# Reading an Acidic Turn: A Nanobody Interface on a SinR Family Protein

## The target and its site

The target is a SinR family protein from Gammaproteobacteria, and the chain used here may be only one domain of it. The binder is a nanobody of 121 residues, which meets the target mainly through its second and third complementarity-determining loops, CDR2 and CDR3. Both chains are numbered sequentially from their first residue.

Target sequence: MSVYQINYDLRKQRDYSPLIERIQSYGTWCHPLKSAWIIVTDQTAVQVRDNLEAVMDGDDGLLVTRLQGEAAWYGLSNEISQWLKDNLQ

Starting binder sequence: QVQLQESGGGLVQPGGSLRLSCAASGRTDSINSMSWFRQAPGKEREFVAVAFWDSGRTFYADSVQGRFTVSRDDAKNTVYLQMNSLKPEDTAVYYCAISILEDESSAQTYWGQGTQVTVSA

Predicted starting complex, target first:
């Protein structure tokens, strides 16, 4: 299992429910910030990018970054904080 | 506190059909989604299909679109995978997975044990 941070820029106003549901389909996920998600998956970063870009527009931005565990945060809910503690090690 | 019971795998000829079942028990009042994954020998586990609990929406991997259908029985907390027009390439261990919300902004996955599907002449 690998942990990825997903960051995006969505550059047109439209329904992005398909992107959000594609991210949630990984099953173990956290949405700590407006345009940032964290997921846990067996997939590679390339596979994650390919899956998400399939429901994005050509002018959107997408970054998939593998995390190594060290993190610090401020201003997140208790539930998100617990999720990060459980999954980023 | 969630347990998954898979069933319905087996041996089938190309062009045939199988129906997989996955029954969830335990704490199931916060389901985000239930899904199917598969893993063929020497390959990584791949997504097959998902059913989202609140919206009712489903989606499928491109390789199974039009041949597989995911459905659910809310009274039994059960999800099904109807697999039609099976090909040798569909041979894999099929895993049920359930995503349980911790709150609106996070979820955790629980996995079934897997059931073997073999498609061969």
């Amino acid at each position: 299992m690998s942990v990825y941070q997903i960051n995006y820029d969505l550059r047109k106003q439209r329904d992005y429910s398909p992107l959000i549901e594609r991210i949630q389909s990984y099953g173990t996920w956290c949405h700590p910030l407006k345009s940032a998600w964290i997921i846990v998956t067996d997939q590679t970063a390339v596979q994650v990018r390919d899956n998400l870009e399939a429901v994005m527009d050509g002018d959107d931005g997408l970054l998939v970054t593998r995390l190594q565990g060290e993190a610090a945060w401020y201003g997140l809910s208790n539930e998100i904080s617990q999720w990060l503690k459980d999954n980023l090690q | 506190q969630v347990q998954l019971q898979e069933s319905g795998g087996g041996l089938v000829q190309p062009g045939g059909s199988l129906r997989l079942s996955c029954a969830a028990s335990g704490r199931t009042d916060s389901i985000n989604s239930m899904s199917w994954f598969r893993q063929a020998p020497g390959k990584e586990r791949e997504f097959v299909a998902v059913a989202f609990w609140d919206s009712g929406r489903t989606f499928y991997a491109d390789s199974v679109q039009g041949r597989f259908t995911v459905s659910r029985d809310d009274a039994k907390n059960t999800v099904y995978l109807q697999m039609n027009s099976l090909k040798p390439e569909d041979t894999a261990v099929y895993y049920c997975a359930i995503s349980i919300l911790e709150d609106e902004s996070s979820a955790q996955t629980y996995w079934g044990q897997g059931t073997q599907v073999t498609v061969s002449a």

Every structure and every binding effect described below was computed with a model; none was measured.

The site has three parts. A helix offers the target's Glu21, Gln24 and Ser25. A turn and strand follow, running from Tyr26 through Gly27, Thr28, Trp29 and Cys30 to His31. Beside them lies a second helical surface with Glu79, Ile80 and Trp83. Acidic groups, polar backbone and a few large hydrophobic side chains therefore sit close together.

In the starting model, the binder's CDR2 covered the first helix. Phe52 lay against Glu21, Gln24 and Ser25, while Arg57 formed a salt bridge with Glu21. CDR3 ran along the turn and strand, pairing its backbone with the target's at Trp29 and His31. Each candidate below is compared with the best design so far, called the reference.

## CDR2 on the first helix, CDR3 on the strand

The first candidate combined four swaps: Val50 to Thr, Phe52 to His and Arg57 to Gln in CDR2, and Leu101 to Glu in CDR3. Following them, the target was predicted to be bound worse than by the reference, which stayed in place. His52 kept Glu21 and gained a hydrogen bond to Gln24, but no longer covered Ser25. Gln57 still hydrogen-bonded to Glu21, without the salt bridge. Losing a positive charge beside an acidic residue probably hurt, though the four swaps cannot be separated.

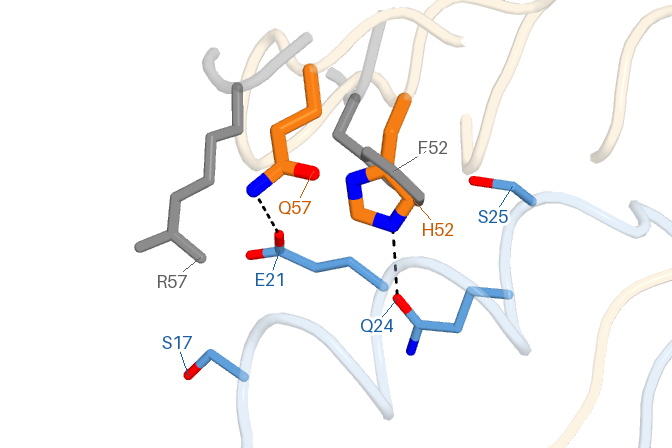
Phe52 to His and Arg57 to Gln near the target's Ser17, Glu21, Gln24 and Ser25, with the old side chains gray, the new ones orange and the target's residues blue. These views use one predicted model apiece and draw its polar contacts as dashes; some don't hold up in repeat predictions, and the text doesn't count them.

The next candidate carried Phe52 to Glu and Phe59 to Asn in CDR2, with Glu104 to Tyr and Ser106 to Ile in CDR3. In silico, this variant's affinity declined greatly relative to the reference, which was kept. Phe52 and Phe59 had both rested on Glu21, and Ser106 on Cys30 and Trp83. The model reached no dependable arrangement for the variant, so contacts cannot explain the loss. Placing Glu52 near the target's Glu21 would be expected to cause repulsion.

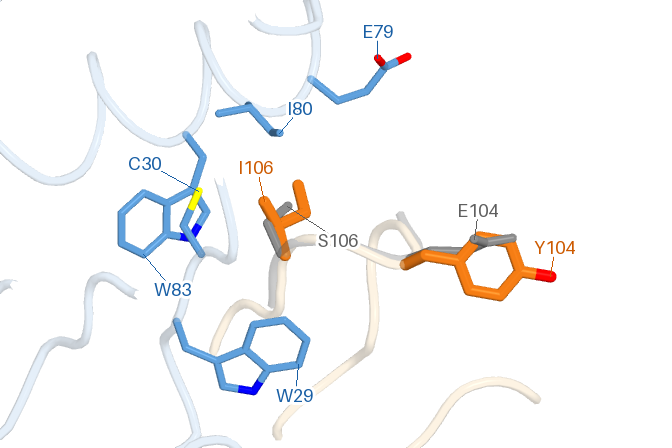
Ser106 to Ile and Glu104 to Tyr near the target's Trp29, Cys30, Glu79, Ile80 and Trp83.

## The Gly27 turn and the acidic surfaces beside it

Two swaps near the end of CDR3 came next: Ala107 to Gly and Thr109 to Leu. Together they rendered the binder more potent by prediction, and this candidate became the reference. Gly107 kept its backbone hydrogen bonds to Trp29 and Trp83 but gave up side-chain contact with Trp29. Leu109 lost the threonine side chain's hydrogen bonds, yet stayed against Gly27 and kept a backbone hydrogen bond to Thr28. The binder's Asn32, in CDR1, also gained contacts with Gln24 and Trp29. That gain may have contributed; neither swap can be credited alone.

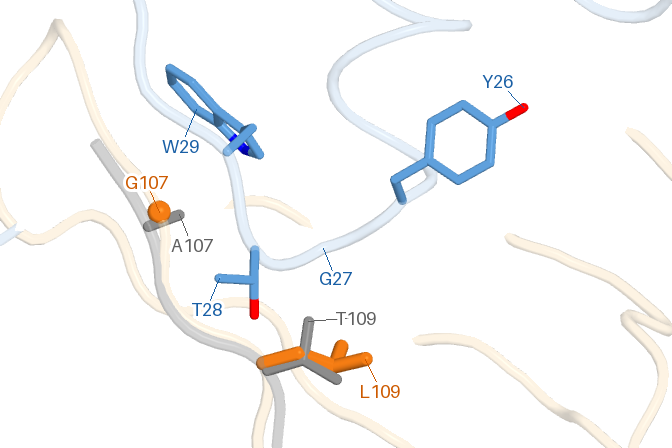
Ala107 to Gly and Thr109 to Leu near the target's Tyr26, Gly27, Thr28 and Trp29.

Ser55 to Tyr in CDR2 was then joined with Leu109 to Ser in CDR3. The resulting binder was likely looser than the reference, according to the model, and was not carried forward. Tyr55 lost the serine's hydrogen bond to Glu21 and made only slight contact there. Ser109 gained hydrogen bonds to the backbone of Gly27 and Thr28, but gave up leucine's contact with Gly27. The added polar contacts evidently did not make up for the other losses, which included a backbone pairing between Gln108 and Gly27.

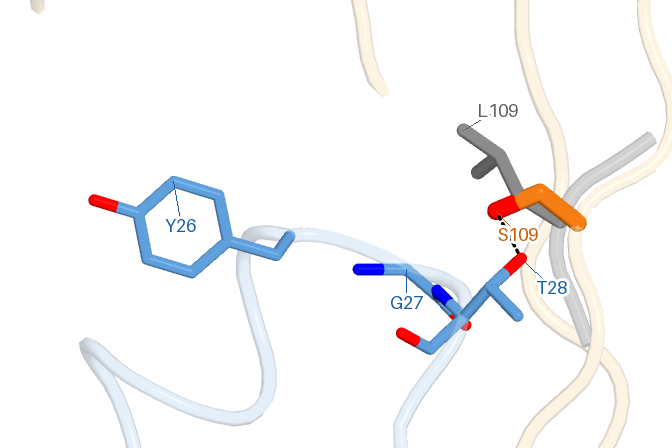
Leu109 to Ser near the target's Tyr26, Gly27 and Thr28.

The following candidate returned to CDR2, with Phe52 to Tyr and Arg57 to Met. Our model estimated that the pair strongly diminished binding, and the reference stood. Phe52 had covered Glu21, Gln24 and Ser25, and Arg57 had paired with Glu21. No reliable placement emerged for either new side chain. Methionine carries no charge to offer Glu21, which is a plausible reason for the loss, but the pairing leaves the share of each swap open.

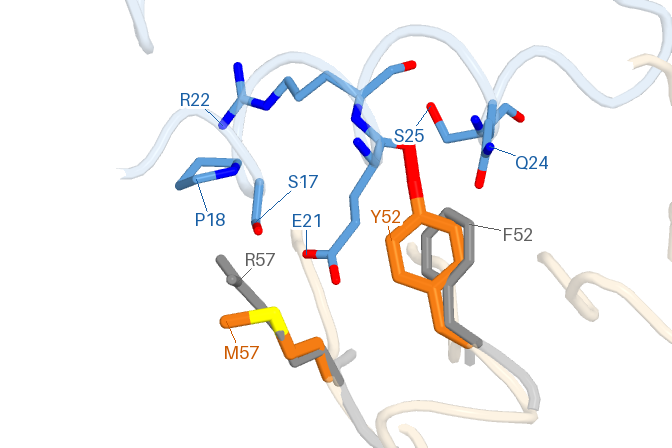
Phe52 to Tyr and Arg57 to Met near the target's Ser17, Pro18, Glu21, Arg22, Gln24 and Ser25.

Ser55 to Asn was next combined with Leu109 to Arg. The binder with these swaps was predicted to match the reference, approximately, and was not adopted. Asn55 preserved the hydrogen bond to Glu21. Arg109 stayed against Gly27, kept the backbone hydrogen bond to Thr28, and reached the backbone of Ser25 and Tyr26 with its side chain. Those extra hydrogen bonds brought no clear predicted gain in this pairing, and the contacts do not show why.

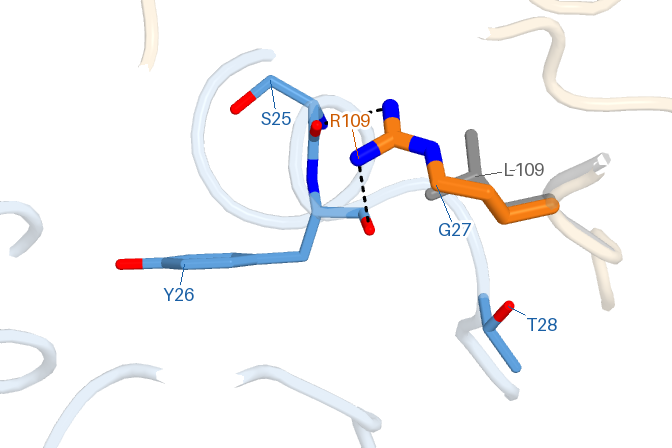
Leu109 to Arg near the target's Ser25, Tyr26, Gly27 and Thr28.

Leu109 to Arg appeared again, this time with Asp103 to Gly, also in CDR3. Following these swaps, the target was predicted to be bound better than by the reference, and the candidate took its place. Arg109 made the same contacts as before. Asp103 had sat close to Glu79, another acid; Gly103 removed that like charge and placed a backbone hydrogen bond there instead. Ser105 and Ser106 also gained hydrogen bonds to Glu79. Relief of repulsion is a likely contributor, though the earlier arginine candidate also differed at position 55.

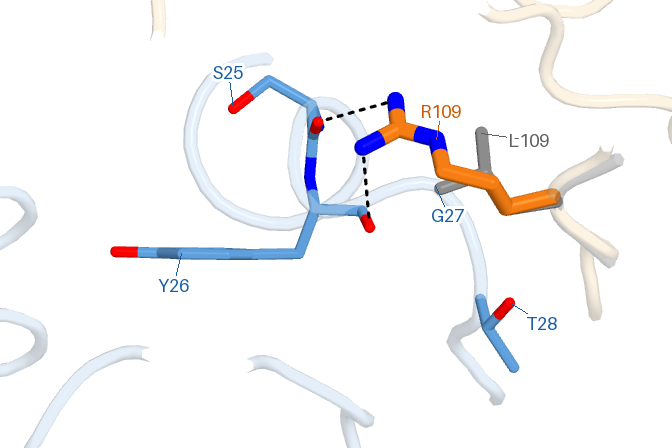
Leu109 to Arg near the target's Ser25, Tyr26, Gly27 and Thr28, in the candidate that also carried Asp103 to Gly.

Four swaps followed: Ser55 to Thr and Arg57 to Phe in CDR2, and Gly103 to Tyr and Gln108 to Pro in CDR3. In silico, the variant's affinity declined greatly relative to the reference, which was retained. The reference had contacted Glu21 through Ser55 and Arg57, Glu79 through Gly103, and Gly27 and Thr28 through Gln108. None of the new residues settled convincingly. Proline cannot donate a backbone hydrogen bond, one possible cost among several.

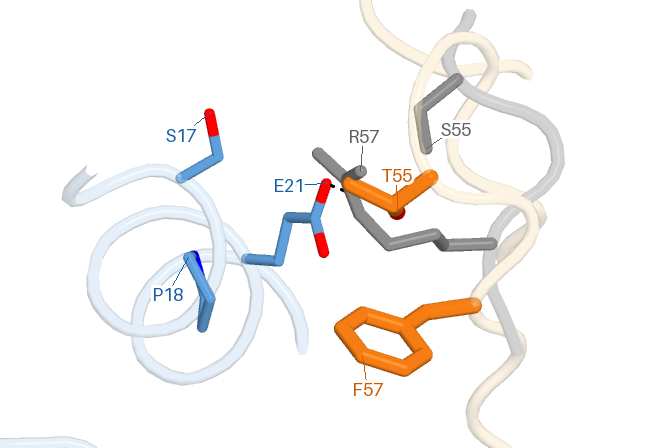
Arg57 to Phe and Ser55 to Thr near the target's Ser17, Pro18 and Glu21.

## The strand edge and the loops around it

The next pair was Phe59 to Ile in CDR2 and Gly107 to Gln in CDR3. These swaps rendered the binder far less potent by prediction, so the reference did not change. Ile59 lost the phenylalanine's contacts with Arg22 and Ser25. Gln107 kept the backbone bonds to Trp29 and Trp83, and even added contacts with Trp29 and Gly27. Elsewhere, Phe52 lost Glu21 and Asn32 lost its hydrogen bonds. More contact at position 107 thus did not rescue the variant, perhaps because isoleucine lacks the aromatic surface of phenylalanine.

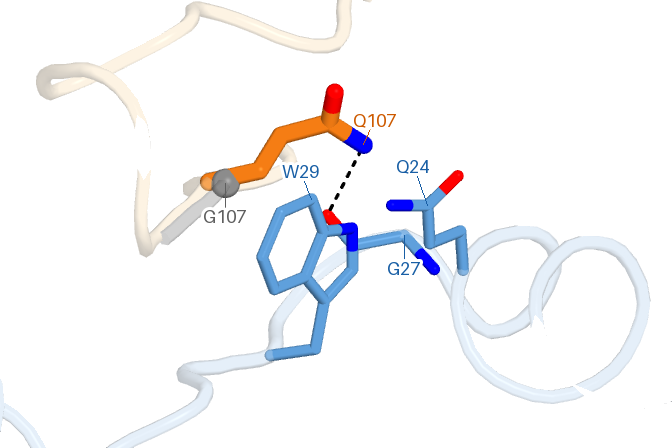
Gly107 to Gln near the target's Gln24, Gly27 and Trp29.

Ser55 to Asn was then paired with Arg109 to Asn. The binder was likely looser than the reference by the model's reckoning, and was set aside. Asn55 again held its hydrogen bond to Glu21. Asn109 kept Gly27, Thr28 and the backbone of Tyr26, but lost the backbone of Ser25. Its shorter, uncharged side chain may explain part of the decline, although hydrogen bonds made by Asn32 and Gln108 disappeared as well.

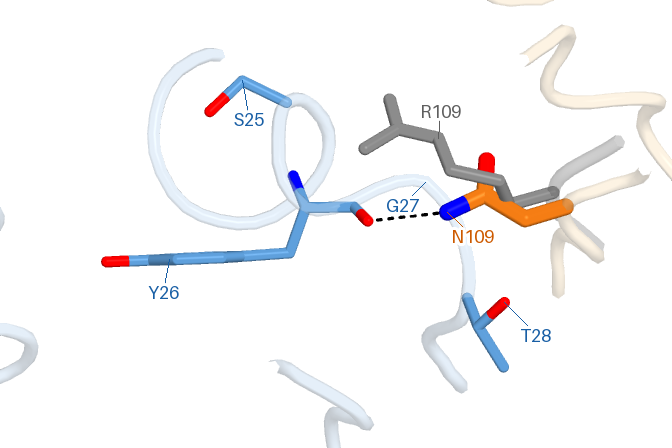
Arg109 to Asn near the target's Ser25, Tyr26, Gly27 and Thr28.

Asn32 to Asp in CDR1 accompanied Ser99 to Gly at the start of CDR3. Our model estimated that the two greatly diminished binding, and the reference remained. Asn32 had hydrogen-bonded to Gln24 and Trp29; Asp32 only grazed Gln24. Gly99 has no side chain with which to replace serine's hydrogen bond to the backbone of Gly27, and no lasting contact remained there. That loss is a reasonable partial explanation.

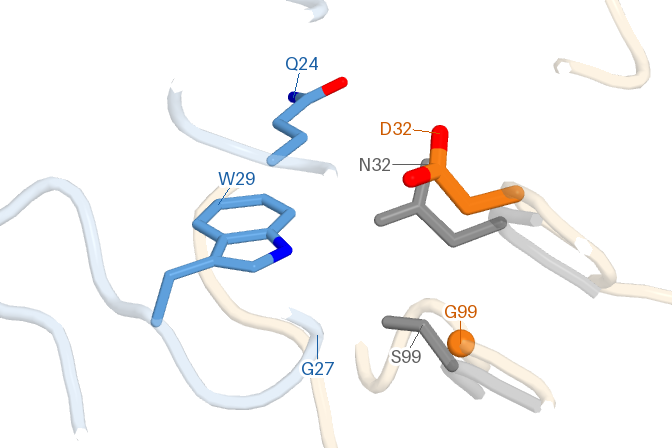
Asn32 to Asp and Ser99 to Gly near the target's Gln24, Gly27 and Trp29.

Arg57 to Lys in CDR2 was tested with Ser105 to Asn in CDR3. The binder with these swaps was predicted to underperform the reference by a wide margin, and the reference was kept. Lys57 retained the positive charge but was modelled without the salt bridge, lying only loosely near Ser17 and Glu21. Asn105 kept its backbone bonds to His31 and Glu79 while losing contact with Ile80. Charge alone, it seems, did not secure the Glu21 contact.

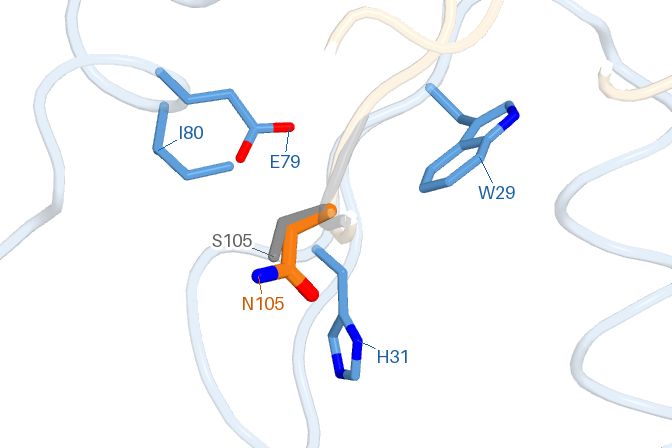
Ser105 to Asn near the target's Trp29, His31, Glu79 and Ile80.

Four swaps then came together: Ser33 to Asn in CDR1, and Glu102 to Leu, Ser105 to Arg and Gly107 to Ala in CDR3. Following them, the target was predicted to be bound better than by the reference, and this candidate replaced it. Asn33 gained a hydrogen bond to the backbone of Gln24. Arg105 preserved serine's contacts with His31, Glu79 and Ile80, while Ala107 restored side-chain contact with Trp29. Replacing an acid with leucine and adding an arginine plausibly suited the acidic surroundings, but no single swap can claim the gain.

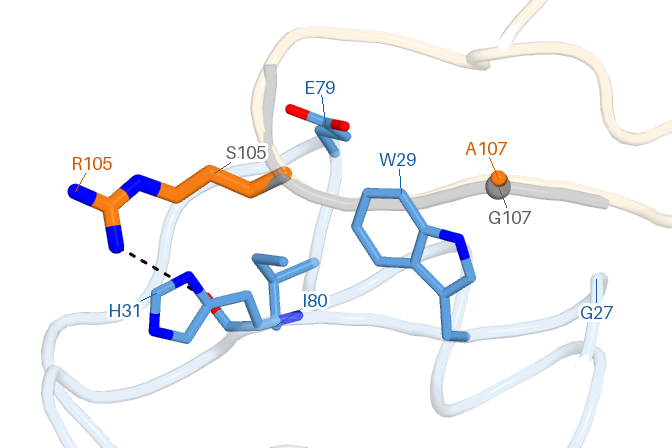
Ser105 to Arg and Gly107 to Ala near the target's Gly27, Trp29, His31, Glu79 and Ile80.

## Tight places and charged edges

Ser99 to Gln and Ala107 to Leu, both in CDR3, formed the next candidate. In silico, its affinity declined greatly relative to the reference, which stayed. Ser99 had bonded to the backbone of Gly27 and rested against that residue; Ala107 had lain on Trp29, with backbone bonds on either side. The model could not place the larger replacements with confidence. Their bulk may have been poorly tolerated, but this is inference rather than something the contacts show.

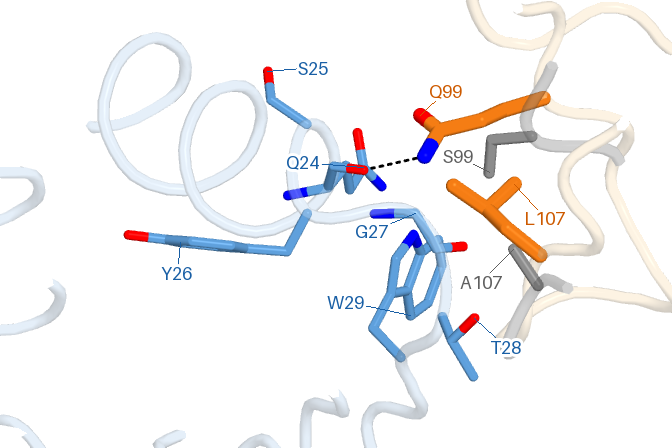
Ala107 to Leu and Ser99 to Gln near the target's Gln24, Ser25, Tyr26, Gly27, Thr28 and Trp29.

Phe52 to Lys in CDR2 was combined with Gly103 to Tyr in CDR3. The pair rendered the binder far less potent by prediction, and the reference was unchanged. Lys52 stayed against Glu21 and gained a hydrogen bond to Gln24, but lost Ser25. Tyr103 lay on Glu79 without glycine's backbone hydrogen bond. A favorable charge near Glu21 did not offset the losses, among which the missing aromatic ring may count.

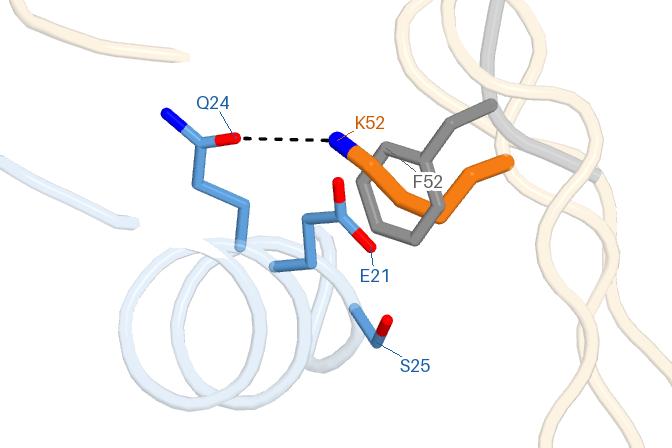
Phe52 to Lys near the target's Glu21, Gln24 and Ser25.

Ser99 to Tyr and Arg105 to Asn followed, again both in CDR3. The binder was likely much looser than the reference, the model indicated, and it was not adopted. Ser99 had served Gly27, and Arg105 had spanned His31, Glu79 and Ile80. Neither replacement found a trustworthy position. The variant combined a much larger residue at 99 with the loss of a positive charge at 105, and the two effects cannot be told apart.

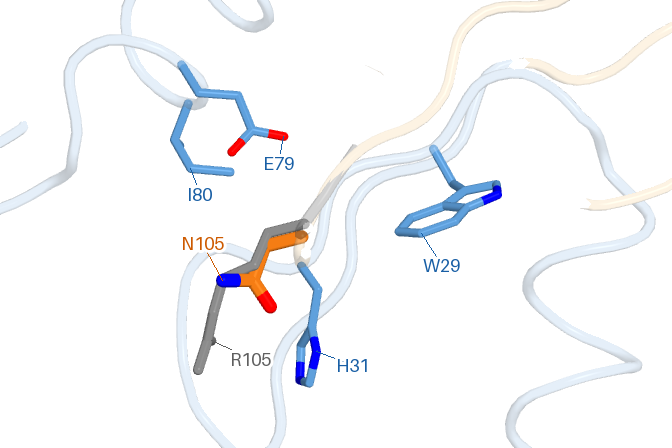
Arg105 to Asn near the target's Trp29, His31, Glu79 and Ile80.

Phe52 to Tyr was tried once more, now beside Arg105 to Lys. Our model estimated that these swaps left binding about the same, so the reference was not replaced. Tyr52 remained on Glu21 and Ser25 but lost Gln24, which Asn32 now touched. Lys105 reproduced all of arginine's contacts with His31, Glu79 and Ile80. Both swaps conserved the character of the side chain, aromatic in one case and positive in the other, which fits the small effect.

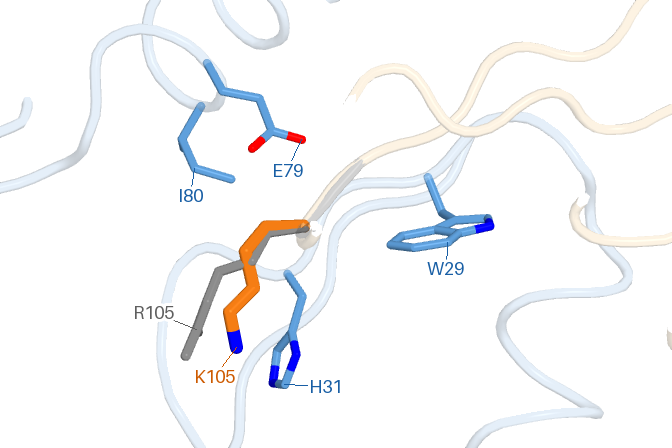
Arg105 to Lys near the target's Trp29, His31, Glu79 and Ile80.

Phe52 to Leu was joined with Ser99 to Arg. The binder carrying both was predicted to fall far behind the reference, which was kept. Leu52 made no lasting contact with the target. Arg99 stayed against Gly27 but bonded to the backbone of Gln24 instead. The binder's Asn33, Ser55 and Arg57 lost their hydrogen bonds or salt bridge on the first helix, so most of the polar hold on that helix vanished along with the aromatic ring.

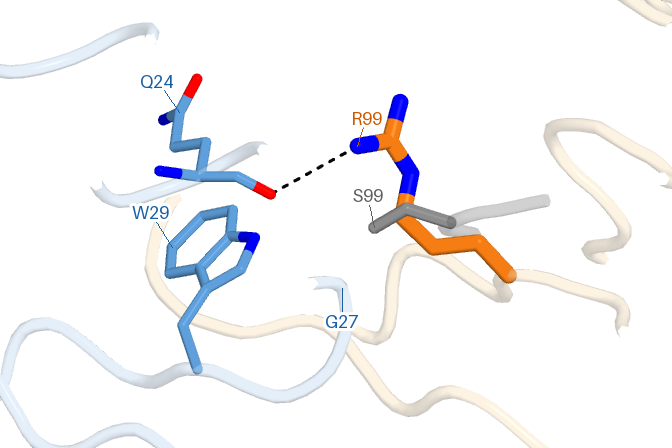
Ser99 to Arg near the target's Gln24, Gly27 and Trp29.

The best design overall was therefore the reference set by the candidate with Asn33, Leu102, Arg105 and Ala107. Relative to the start, it carries Ser33 to Asn, Glu102 to Leu, Asp103 to Gly, Ser105 to Arg and Thr109 to Arg; position 107 returned to its original alanine. It was predicted to bind far better than the starting design, with a confidently modelled interface.

Final binder sequence: QVQLQESGGGLVQPGGSLRLSCAASGRTDSINNMSWFRQAPGKEREFVAVAFWDSGRTFYADSVQGRFTVSRDDAKNTVYLQMNSLKPEDTAVYYCAISILLGERSAQRYWGQGTQVTVSA

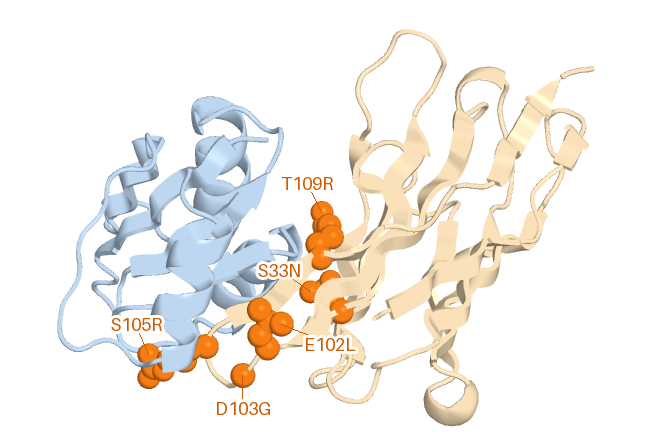
The whole final complex, with the target pale blue, the binder pale orange and the side chains that differ from the start shown as orange spheres.

## What this target wants from a binder

The predictions favor an aromatic residue at binder position 52, over Glu21, Gln24 and Ser25. Phenylalanine was never bettered; tyrosine held level in one pairing, while histidine, glutamate, lysine and leucine all appeared in weaker candidates. Phe59 likewise had no successful substitute. Arginine is favored at 57, facing Glu21, since glutamine, methionine, phenylalanine and even lysine accompanied losses. Ser55 is best left alone, with asparagine the mildest alternative.

Along the turn and strand, small residues are favored where the loop runs close. Ser99 suits Gly27, and every replacement tried there came with a large predicted loss. Position 107 accepted glycine or alanine but not, in the pairings tried, glutamine or leucine. Glycine is favored at 103, beside Glu79, over aspartate or tyrosine. At 105, arginine or lysine looks preferable to asparagine, and at 109 arginine or leucine looks preferable to small polar residues.

What to avoid, above all, is added negative charge: new acids at 32, 52 and 101 appeared only in losing candidates, while removing those at 102 and 103 accompanied gains. Extra contacts are no guarantee either, as glutamine at 107 showed. Because every candidate combined swaps, these remain preferences drawn from patterns, not separately proven effects.